Researcher: The target is acyl-homoserine-lactone synthase from Rhizobiales bacterium UBA3134: MIHVVTKANRAIYQEQMEEQFHIRHDIYVKQRKWMDLDRPDGREIDQFDNDDATYLLMLEDNRVIGGSRFVPTIKPHLMSEVFAFLANVRGVQRGHDIVEWTRIFIVPEKRSVFNLKKMYAGVLEYCLNEGFNTITIVMETWWIPRFLELGWDVIPLGEPMMHDNMEIIAVMVNI

The starting minibinder is: MSRLLRVYEFEDSDGNRYMLFLFEEEDGEREWVVKSSDGTVEYLTDEEVRERFGDLDFDRPLF

The predicted pose of the binder on its target:
Amino acid sequence: MIHVVTKANRAIYQEQMEEQFHIRHDIYVKQRKWMDLDRPDGREIDQFDNDDATYLLMLEDNRVIGGSRFVPTIKPHLMSEVFAFLANVRGVQRGHDIVEWTRIFIVPEKRSVFNLKKMYAGVLEYCLNEGFNTITIVMETWWIPRFLELGWDVIPLGEPMMHDNMEIIAVMVNI
Amino acid sequence: MSRLLRVYEFEDSDGNRYMLFLFEEEDGEREWVVKSSDGTVEYLTDEEVRERFGDLDFDRPLF
């Protein structure tokens, strides 16, 4: 089941919030070797994990098995503050109906087409309920066919670039 | 590791819209991922793209 976690209800999900920070460290730092994200406390947290962030947490028996982070584009966000150079063709997209999707994960032992589709359905439901018409993403280019196969129109915001041996791109997805 | 080389937008005479993504694999093999406005996703060769879309030209690339 997908749970929407905001500032308003975060205290109810305190254990799951800690869990997702540790899972993010395991995935992005330990497995993906993003050492700039390393922290001595075994949590992966950046400046965009703040009061304005919304988390979609996939829970099974009250344990986190997957997650996503959404941040408003009208405030400082990952693309605007770190990766604006990737949006060199269309610019960083900002709007009250535009949300940035980051930190997409499913724990390795729960990775399946079913759980991936459940995550995507939760994202679409969240965007519909909140009135978001557009999602922006900084991602590796290998995600593109996956989003296309889901029926999503992927529009590059600029040229892909090599960053830490990954080919990354800024895109927008119109819902 | 594959690389995204080109992205094209195309509209045919019937008003159907397409996004075409050209990927190159590590061995130099090229593959087009083509998304149409009707939701269809196809994996095409250079020859198949040329046959269906003609010569994609410089007027339409997103990059």

Where do they meet?

Modeller: Every structure and binding outcome here is computed, not measured. The binder has 63 residues, and all higher numbers below belong to the target. Its four strands and tail cover a target helix bearing Ile144, Pro145, Leu148 and Glu149, and the neighbouring stretch from Trp152 to Pro160. Each round changes the best design so far, the parent sequence.

Researcher: Round one makes Phe21Leu and Lys35Tyr. Phe21, on strand two, contacts Ile144, Leu148, Val154 and Pro156. Lys35, on strand three, touches Leu148, hydrogen-bonds to the Trp152 backbone and salt-bridges Asp153. What happens?

Modeller: Predicted binding is greatly reduced, with no reliable placement of the binder. Losing the ring, the charge or both could be responsible.

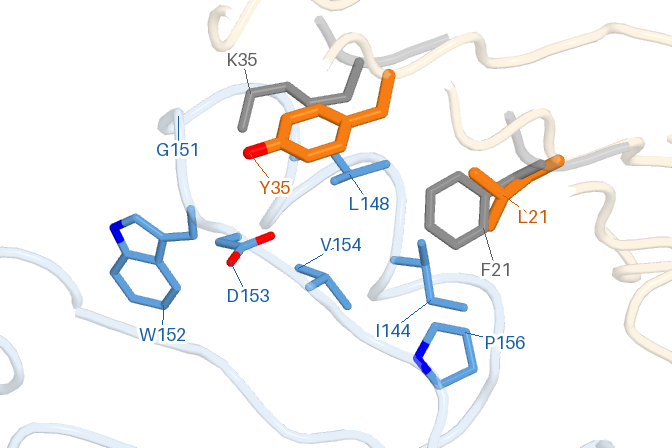
Lys35Tyr and Phe21Leu near Ile144, Leu148 and Asp153, with old side chains gray, new ones orange and target residues blue. These views use one predicted model apiece and draw its polar contacts as dashes; the discussion ignores those that don't recur across predictions.

Researcher: What about Val33Ala and Leu62Gly? Val33, on strand three, grazes Pro145 and Leu148, while Leu62, in the tail, brushes Val89, Arg90 and Pro156.

Modeller: Predicted affinity falls sharply, and no convincing complex forms. Such light contacts hardly explain that; the smaller residues may loosen the binder itself.

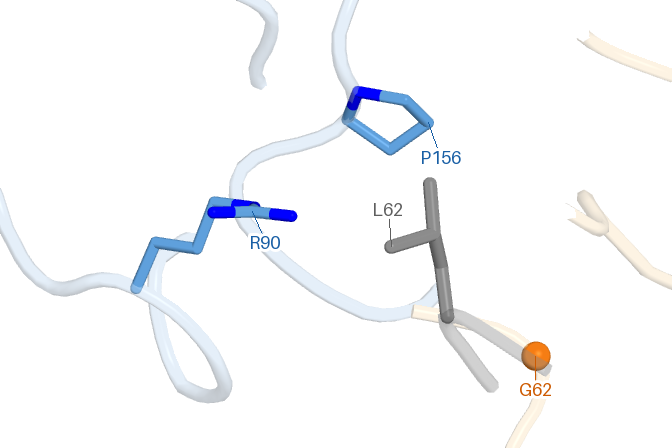
Leu62Gly, overlaid on the parent's pose, near Arg90 and Pro156.

Researcher: Round three repeats Phe21Leu at the patch around Ile144 and adds Tyr43Arg. Tyr43, on strand four, lies against Glu149 and hydrogen-bonds to it.

Modeller: The pair is predicted to impair binding. Arg43 salt-bridges Glu149, but Leu21 reaches only Ile144, and Lys35 loses its backbone hydrogen bond. The new charge pair apparently cannot offset thinner packing.

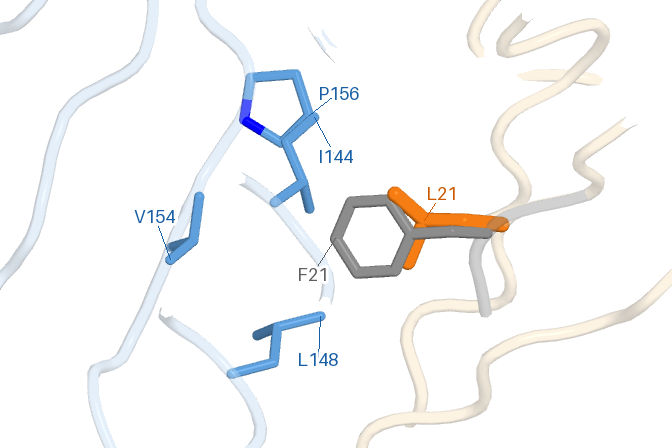
Phe21Leu beside Ile144, Leu148, Val154 and Pro156.

Researcher: And Phe23Val with Val41Thr? Phe23, on strand two, covers Ile144 and Pro145; Val41, on strand four, meets Leu148 and Glu149.

Modeller: Predicted affinity falls steeply, leaving the binder's position uncertain. Both swaps remove nonpolar surface facing the target helix, a plausible cause.

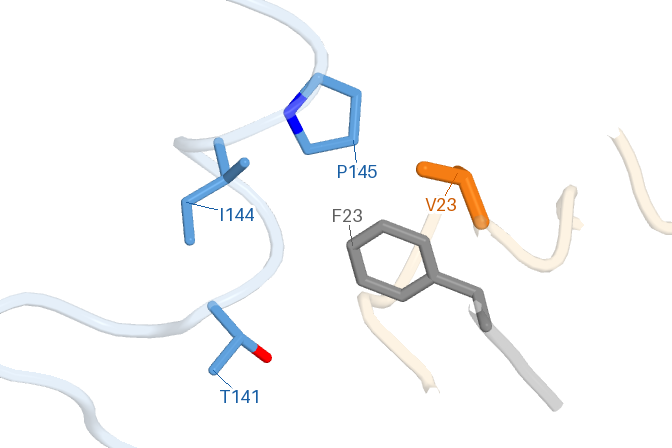
Phe23Val beside Thr141, Ile144 and Pro145.

Researcher: Round five combines Lys35Leu, at Asp153's partner, with Phe63Asn. The terminal Phe63 rests on Pro156, Glu159 and Pro160.

Modeller: Predicted binding is much reduced, without a dependable docking. Leucine cannot form the salt bridge, and polar asparagine is a poor substitute for a ring against prolines, so either may contribute.

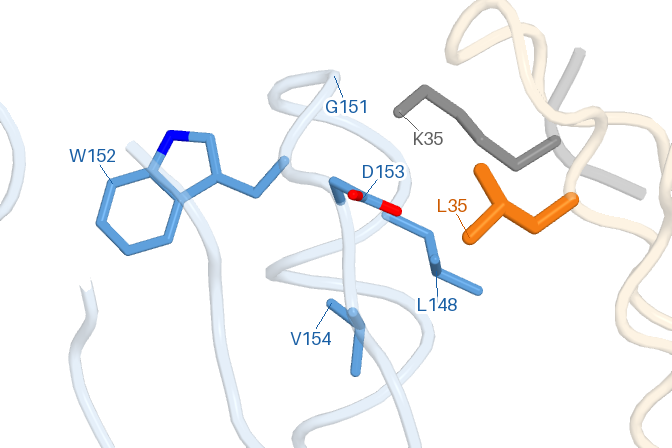
Lys35Leu near Leu148, Trp152 and Asp153.

Researcher: How do Phe21Tyr and Phe63Leu fare? Both original rings touch Pro156, among their other partners.

Modeller: Predicted affinity falls. Tyr21 keeps Ile144 and Leu148 and hydrogen-bonds to the Val154 backbone, but loses Pro156. Leu63 trades Pro160 for Gly158, and Lys35's bond to Trp152 disappears. The added hydrogen bond seems not to repay those losses.

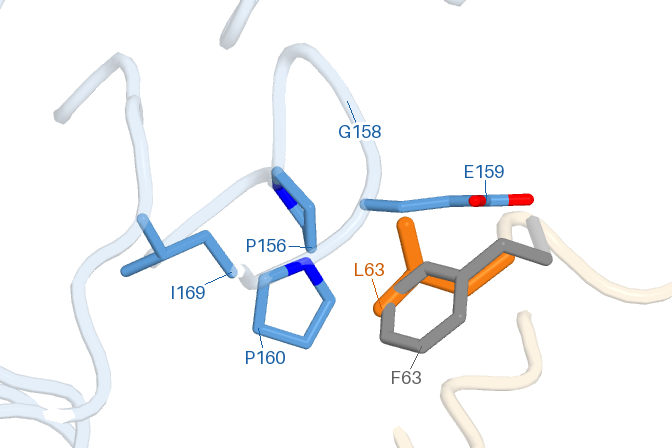
Phe63Leu near Pro156, Gly158, Glu159 and Pro160.

Researcher: Round seven makes Ser36Ala on strand three and Asp55Glu in a loop. Neither original residue consistently touches the target.

Modeller: This is predicted to improve binding, and it becomes the parent sequence. The new residues make no lasting contact either, so the interface doesn't explain the gain.

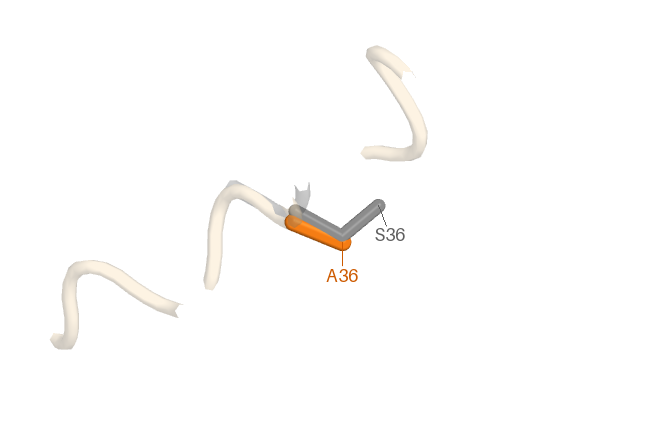
Ser36Ala, with no target residue close enough to draw.

Researcher: What of Val41Ile, Leu62Tyr and Phe63Ile? Val41 sits against Leu148 and Glu149, Leu62 skims Val89 and Arg90, and Phe63 covers Pro156, Glu159 and Pro160.

Modeller: Predicted binding is severely reduced, and no clear arrangement emerges. Added bulk at 41 or 62, or the missing ring at 63, could spoil the fit.

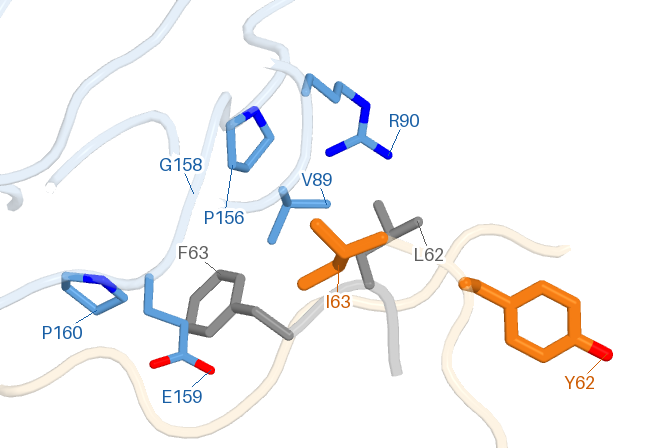
Phe63Ile and Leu62Tyr, overlaid on the parent's pose, near Val89, Arg90, Pro156 and Pro160.

Researcher: Round nine pairs Arg3Glu with Phe63Tyr. Arg3, on strand one, touches Met162 and Glu167, and Phe63 lies on the prolines.

Modeller: Predicted affinity falls a long way, with no trustworthy complex. Glu3 might repel Glu167, or tyrosine's hydroxyl might be hard to accommodate.

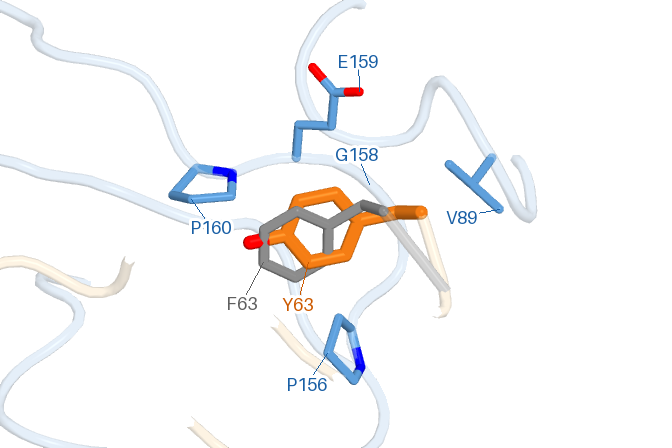
Phe63Tyr near Pro156, Glu159 and Pro160.

Researcher: And Lys35Leu with Leu62Phe? Here Lys35 contacts Leu148, Gly151, Trp152 and Asp153, while Leu62 only grazes Val89 and Arg90.

Modeller: They are predicted to impair binding heavily, and the placement is unresolved. A second loss involving Lys35Leu suggests the lysine matters, though neither round isolates it.

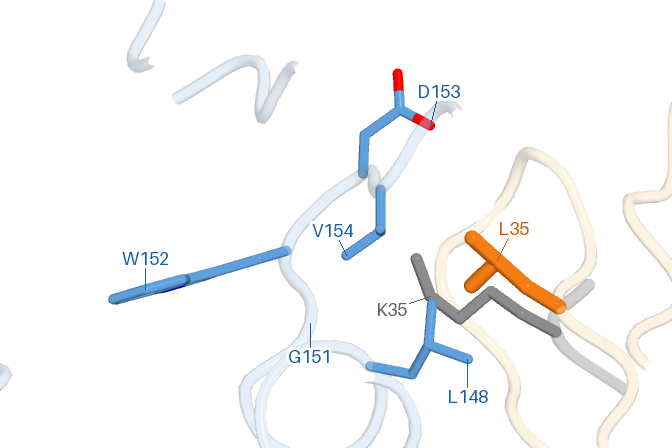
Lys35Leu beside Leu148, Gly151, Trp152 and Asp153.

Researcher: Round eleven brings Phe23Trp, Phe58Glu and Leu62Ile. Phe23 touches Thr141, Ile144 and Pro145, loop residue Phe58 has no regular target partner, and Leu62 brushes Val89 and Arg90.

Modeller: Predicted affinity rises, and all three enter the parent sequence. Trp23 keeps the same partners, Ile62 settles against Pro156, and Glu58 stays off the target. Binder Glu9 also gains a salt bridge to Arg90. The broader ring, tail packing and charge pair may each help.

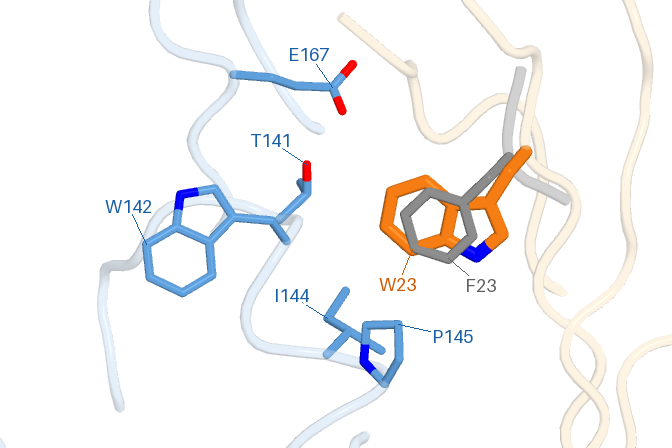
Phe23Trp beside Thr141, Trp142, Ile144 and Pro145.

Researcher: What about Glu25Leu on strand two and Asp59Ser in a loop, both at positions without stable target contacts?

Modeller: Predicted binding is improved, so both are carried forward. Neither new side chain engages the target. Removing two negative charges might suit this acidic site, but that is conjecture.

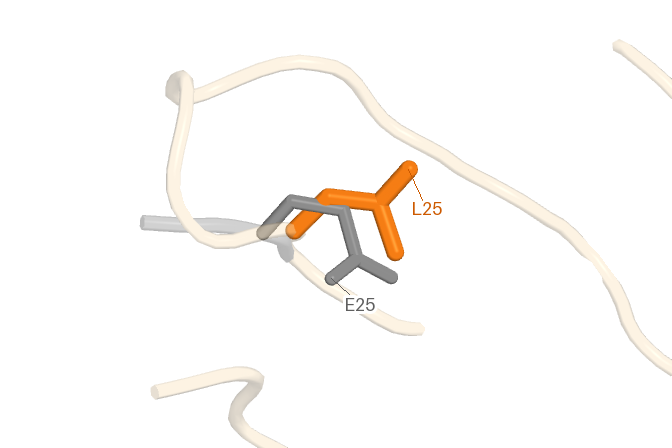
Glu25Leu, with no target residue within drawing range.

Researcher: Round thirteen makes Ser2Ala, Leu4Tyr and Phe21Gly. Ser2 grazes Glu167; Leu4 touches Thr141 and makes a backbone hydrogen bond to Glu167; Phe21 now covers Ile144 and Leu148.

Modeller: Predicted affinity falls drastically, with no credible docking. Glycine probably leaves a hole and weakens the strand, although the bulkier Tyr4 could also interfere.

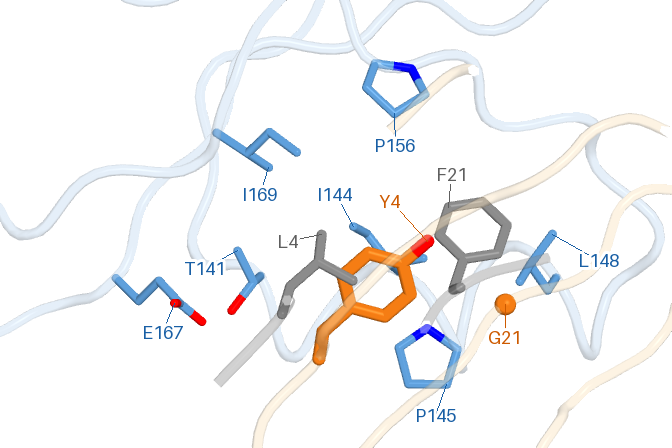
Leu4Tyr and Phe21Gly near Thr141, Ile144, Leu148 and Glu167.

Researcher: And Phe10Leu with Asn16Met, on strands one and two? Neither position has a persistent target partner.

Modeller: Predicted binding is essentially unchanged, and the parent sequence stays. Phe21 picks up Val154, but both new residues remain outside the interface, which may be why they are tolerated.

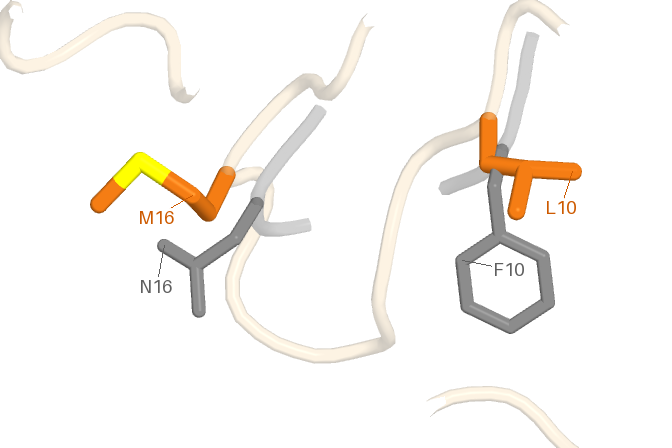
Phe10Leu and Asn16Met, with no target residue near enough to show.

Researcher: Round fifteen tries Ser2Pro and Arg6Lys. Ser2 just reaches Glu167, and Arg6, on strand one, has no lasting target contact.

Modeller: Predicted affinity holds about level, and neither swap is kept. Pro2 still brushes Glu167 and Lys6 preserves the charge, so the target probably sees little difference.

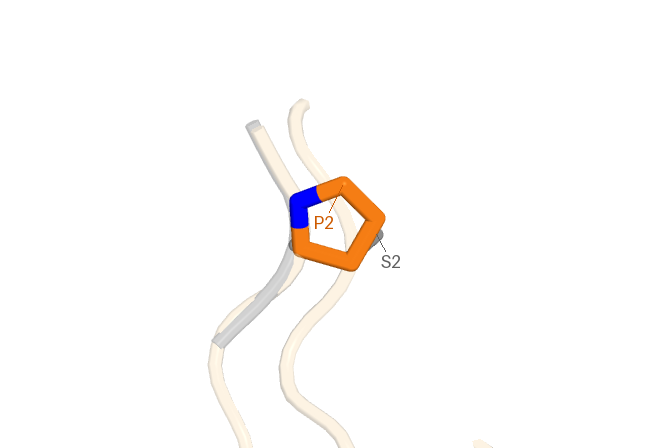
Ser2Pro, with no target residue close enough to appear.

Researcher: What about Glu9Arg and Tyr43Glu? Glu9, on strand one, pairs with Arg90, and Tyr43 hydrogen-bonds to Glu149.

Modeller: Predicted binding is sharply reduced. Arg9 puts a positive charge beside Arg90, and Glu43 loses hold of Glu149. The Lys35 salt bridge and Leu4's packing on Thr141 also go, although Lys35 gains hydrogen bonds to the target backbone. Like-charge repulsion is the likely cause.

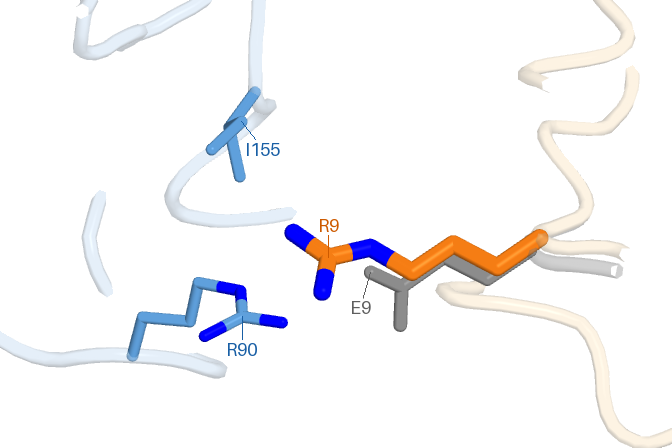
Glu9Arg near Arg90 and Ile155.

Researcher: Round seventeen makes Lys35Met and Ile62Val. Lys35 touches Leu148 and Gly151 and pairs with Asp153; Ile62 leans on Pro156.

Modeller: These are predicted to impair binding greatly. Met35 lies against Leu148 and Asp153 without a salt bridge, Val62 only skims Val89 and Pro156, and Val41 loses Glu149. A long side chain seems insufficient without the charge, though looser tail packing may share the blame.

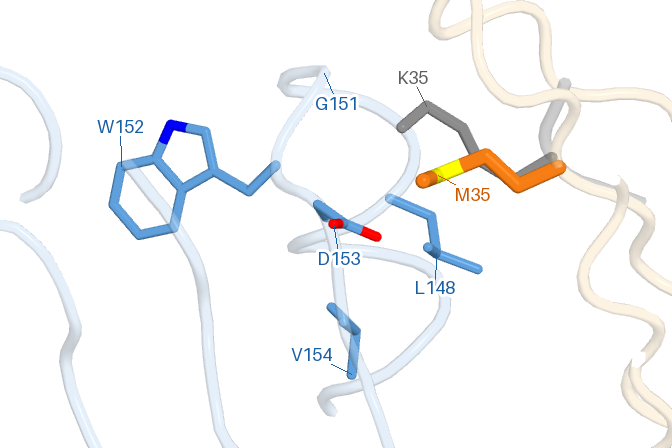
Lys35Met near Leu148, Gly151 and Asp153.

Researcher: And Ser2His, Tyr43His and Phe63Arg? Ser2 grazes Glu167, Tyr43 bonds to Glu149, and Phe63 spans Pro156, Glu159 and Pro160.

Modeller: Predicted affinity falls steeply, and the binder cannot be placed reliably. Arginine may cover the prolines poorly despite nearby Glu159, and the shorter His43 may miss Glu149.

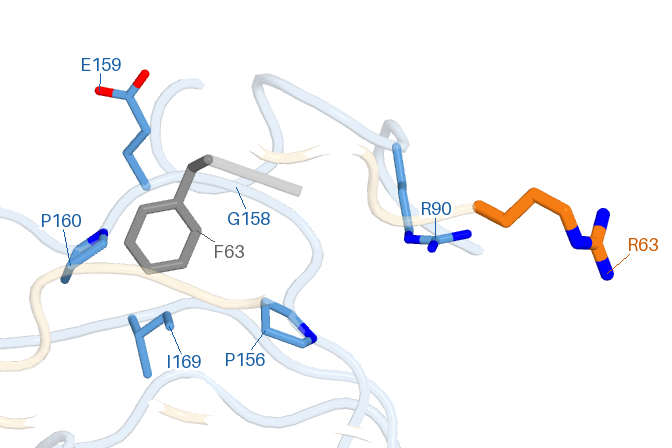
Phe63Arg, overlaid on the parent's pose, near Pro156, Glu159 and Pro160.

Researcher: Which design is best overall?

Modeller: The one from round twelve, whose predicted binding is greatly improved over the start, with a confidently modelled interface. It carries Phe23Trp, Glu25Leu, Ser36Ala, Asp55Glu, Phe58Glu, Asp59Ser and Leu62Ile.

Its sequence is: MSRLLRVYEFEDSDGNRYMLFLWELEDGEREWVVKASDGTVEYLTDEEVRERFGELDESRPIF

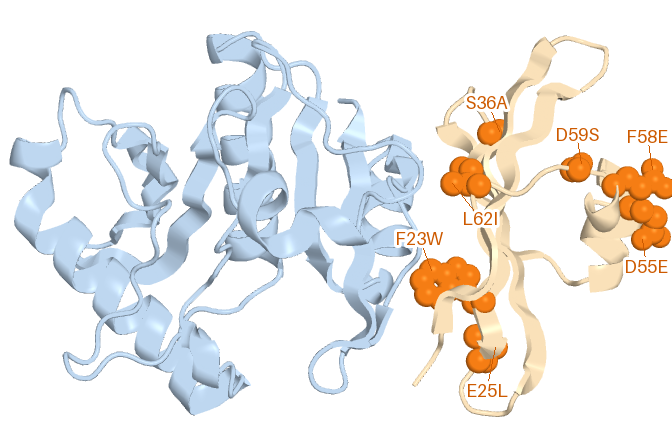
The whole final complex, with the target pale blue, the binder pale orange and side chains that differ from the start as orange spheres.

Researcher: What does this target want from a binder?

Modeller: Swaps always come in groups here, so individual preferences are inferred. The predictions favor nonpolar cover for the target helix: Phe21 on Ile144 and Leu148, a large aromatic such as Trp23 on Thr141, Ile144 and Pro145, and Val41 on Leu148. They also favor Val7 and Ile62 against Pro156, Phe63 across Pro156 and Pro160, and Leu4 on Thr141 with its backbone bond to Glu167.

Around that packing, they favor matched polar partners: positive Lys35 for Asp153, negative Glu9 for Arg90, and the Tyr43 hydroxyl for Glu149. Positions off the interface offer the most freedom, with swaps there leaving predicted binding unchanged or improved. The predictions argue against shrinking the aromatic residues, replacing Phe21 or Phe63 even with tyrosine, neutralizing position 35, trimming position 62, and placing like charges opposite Arg90 or Glu149.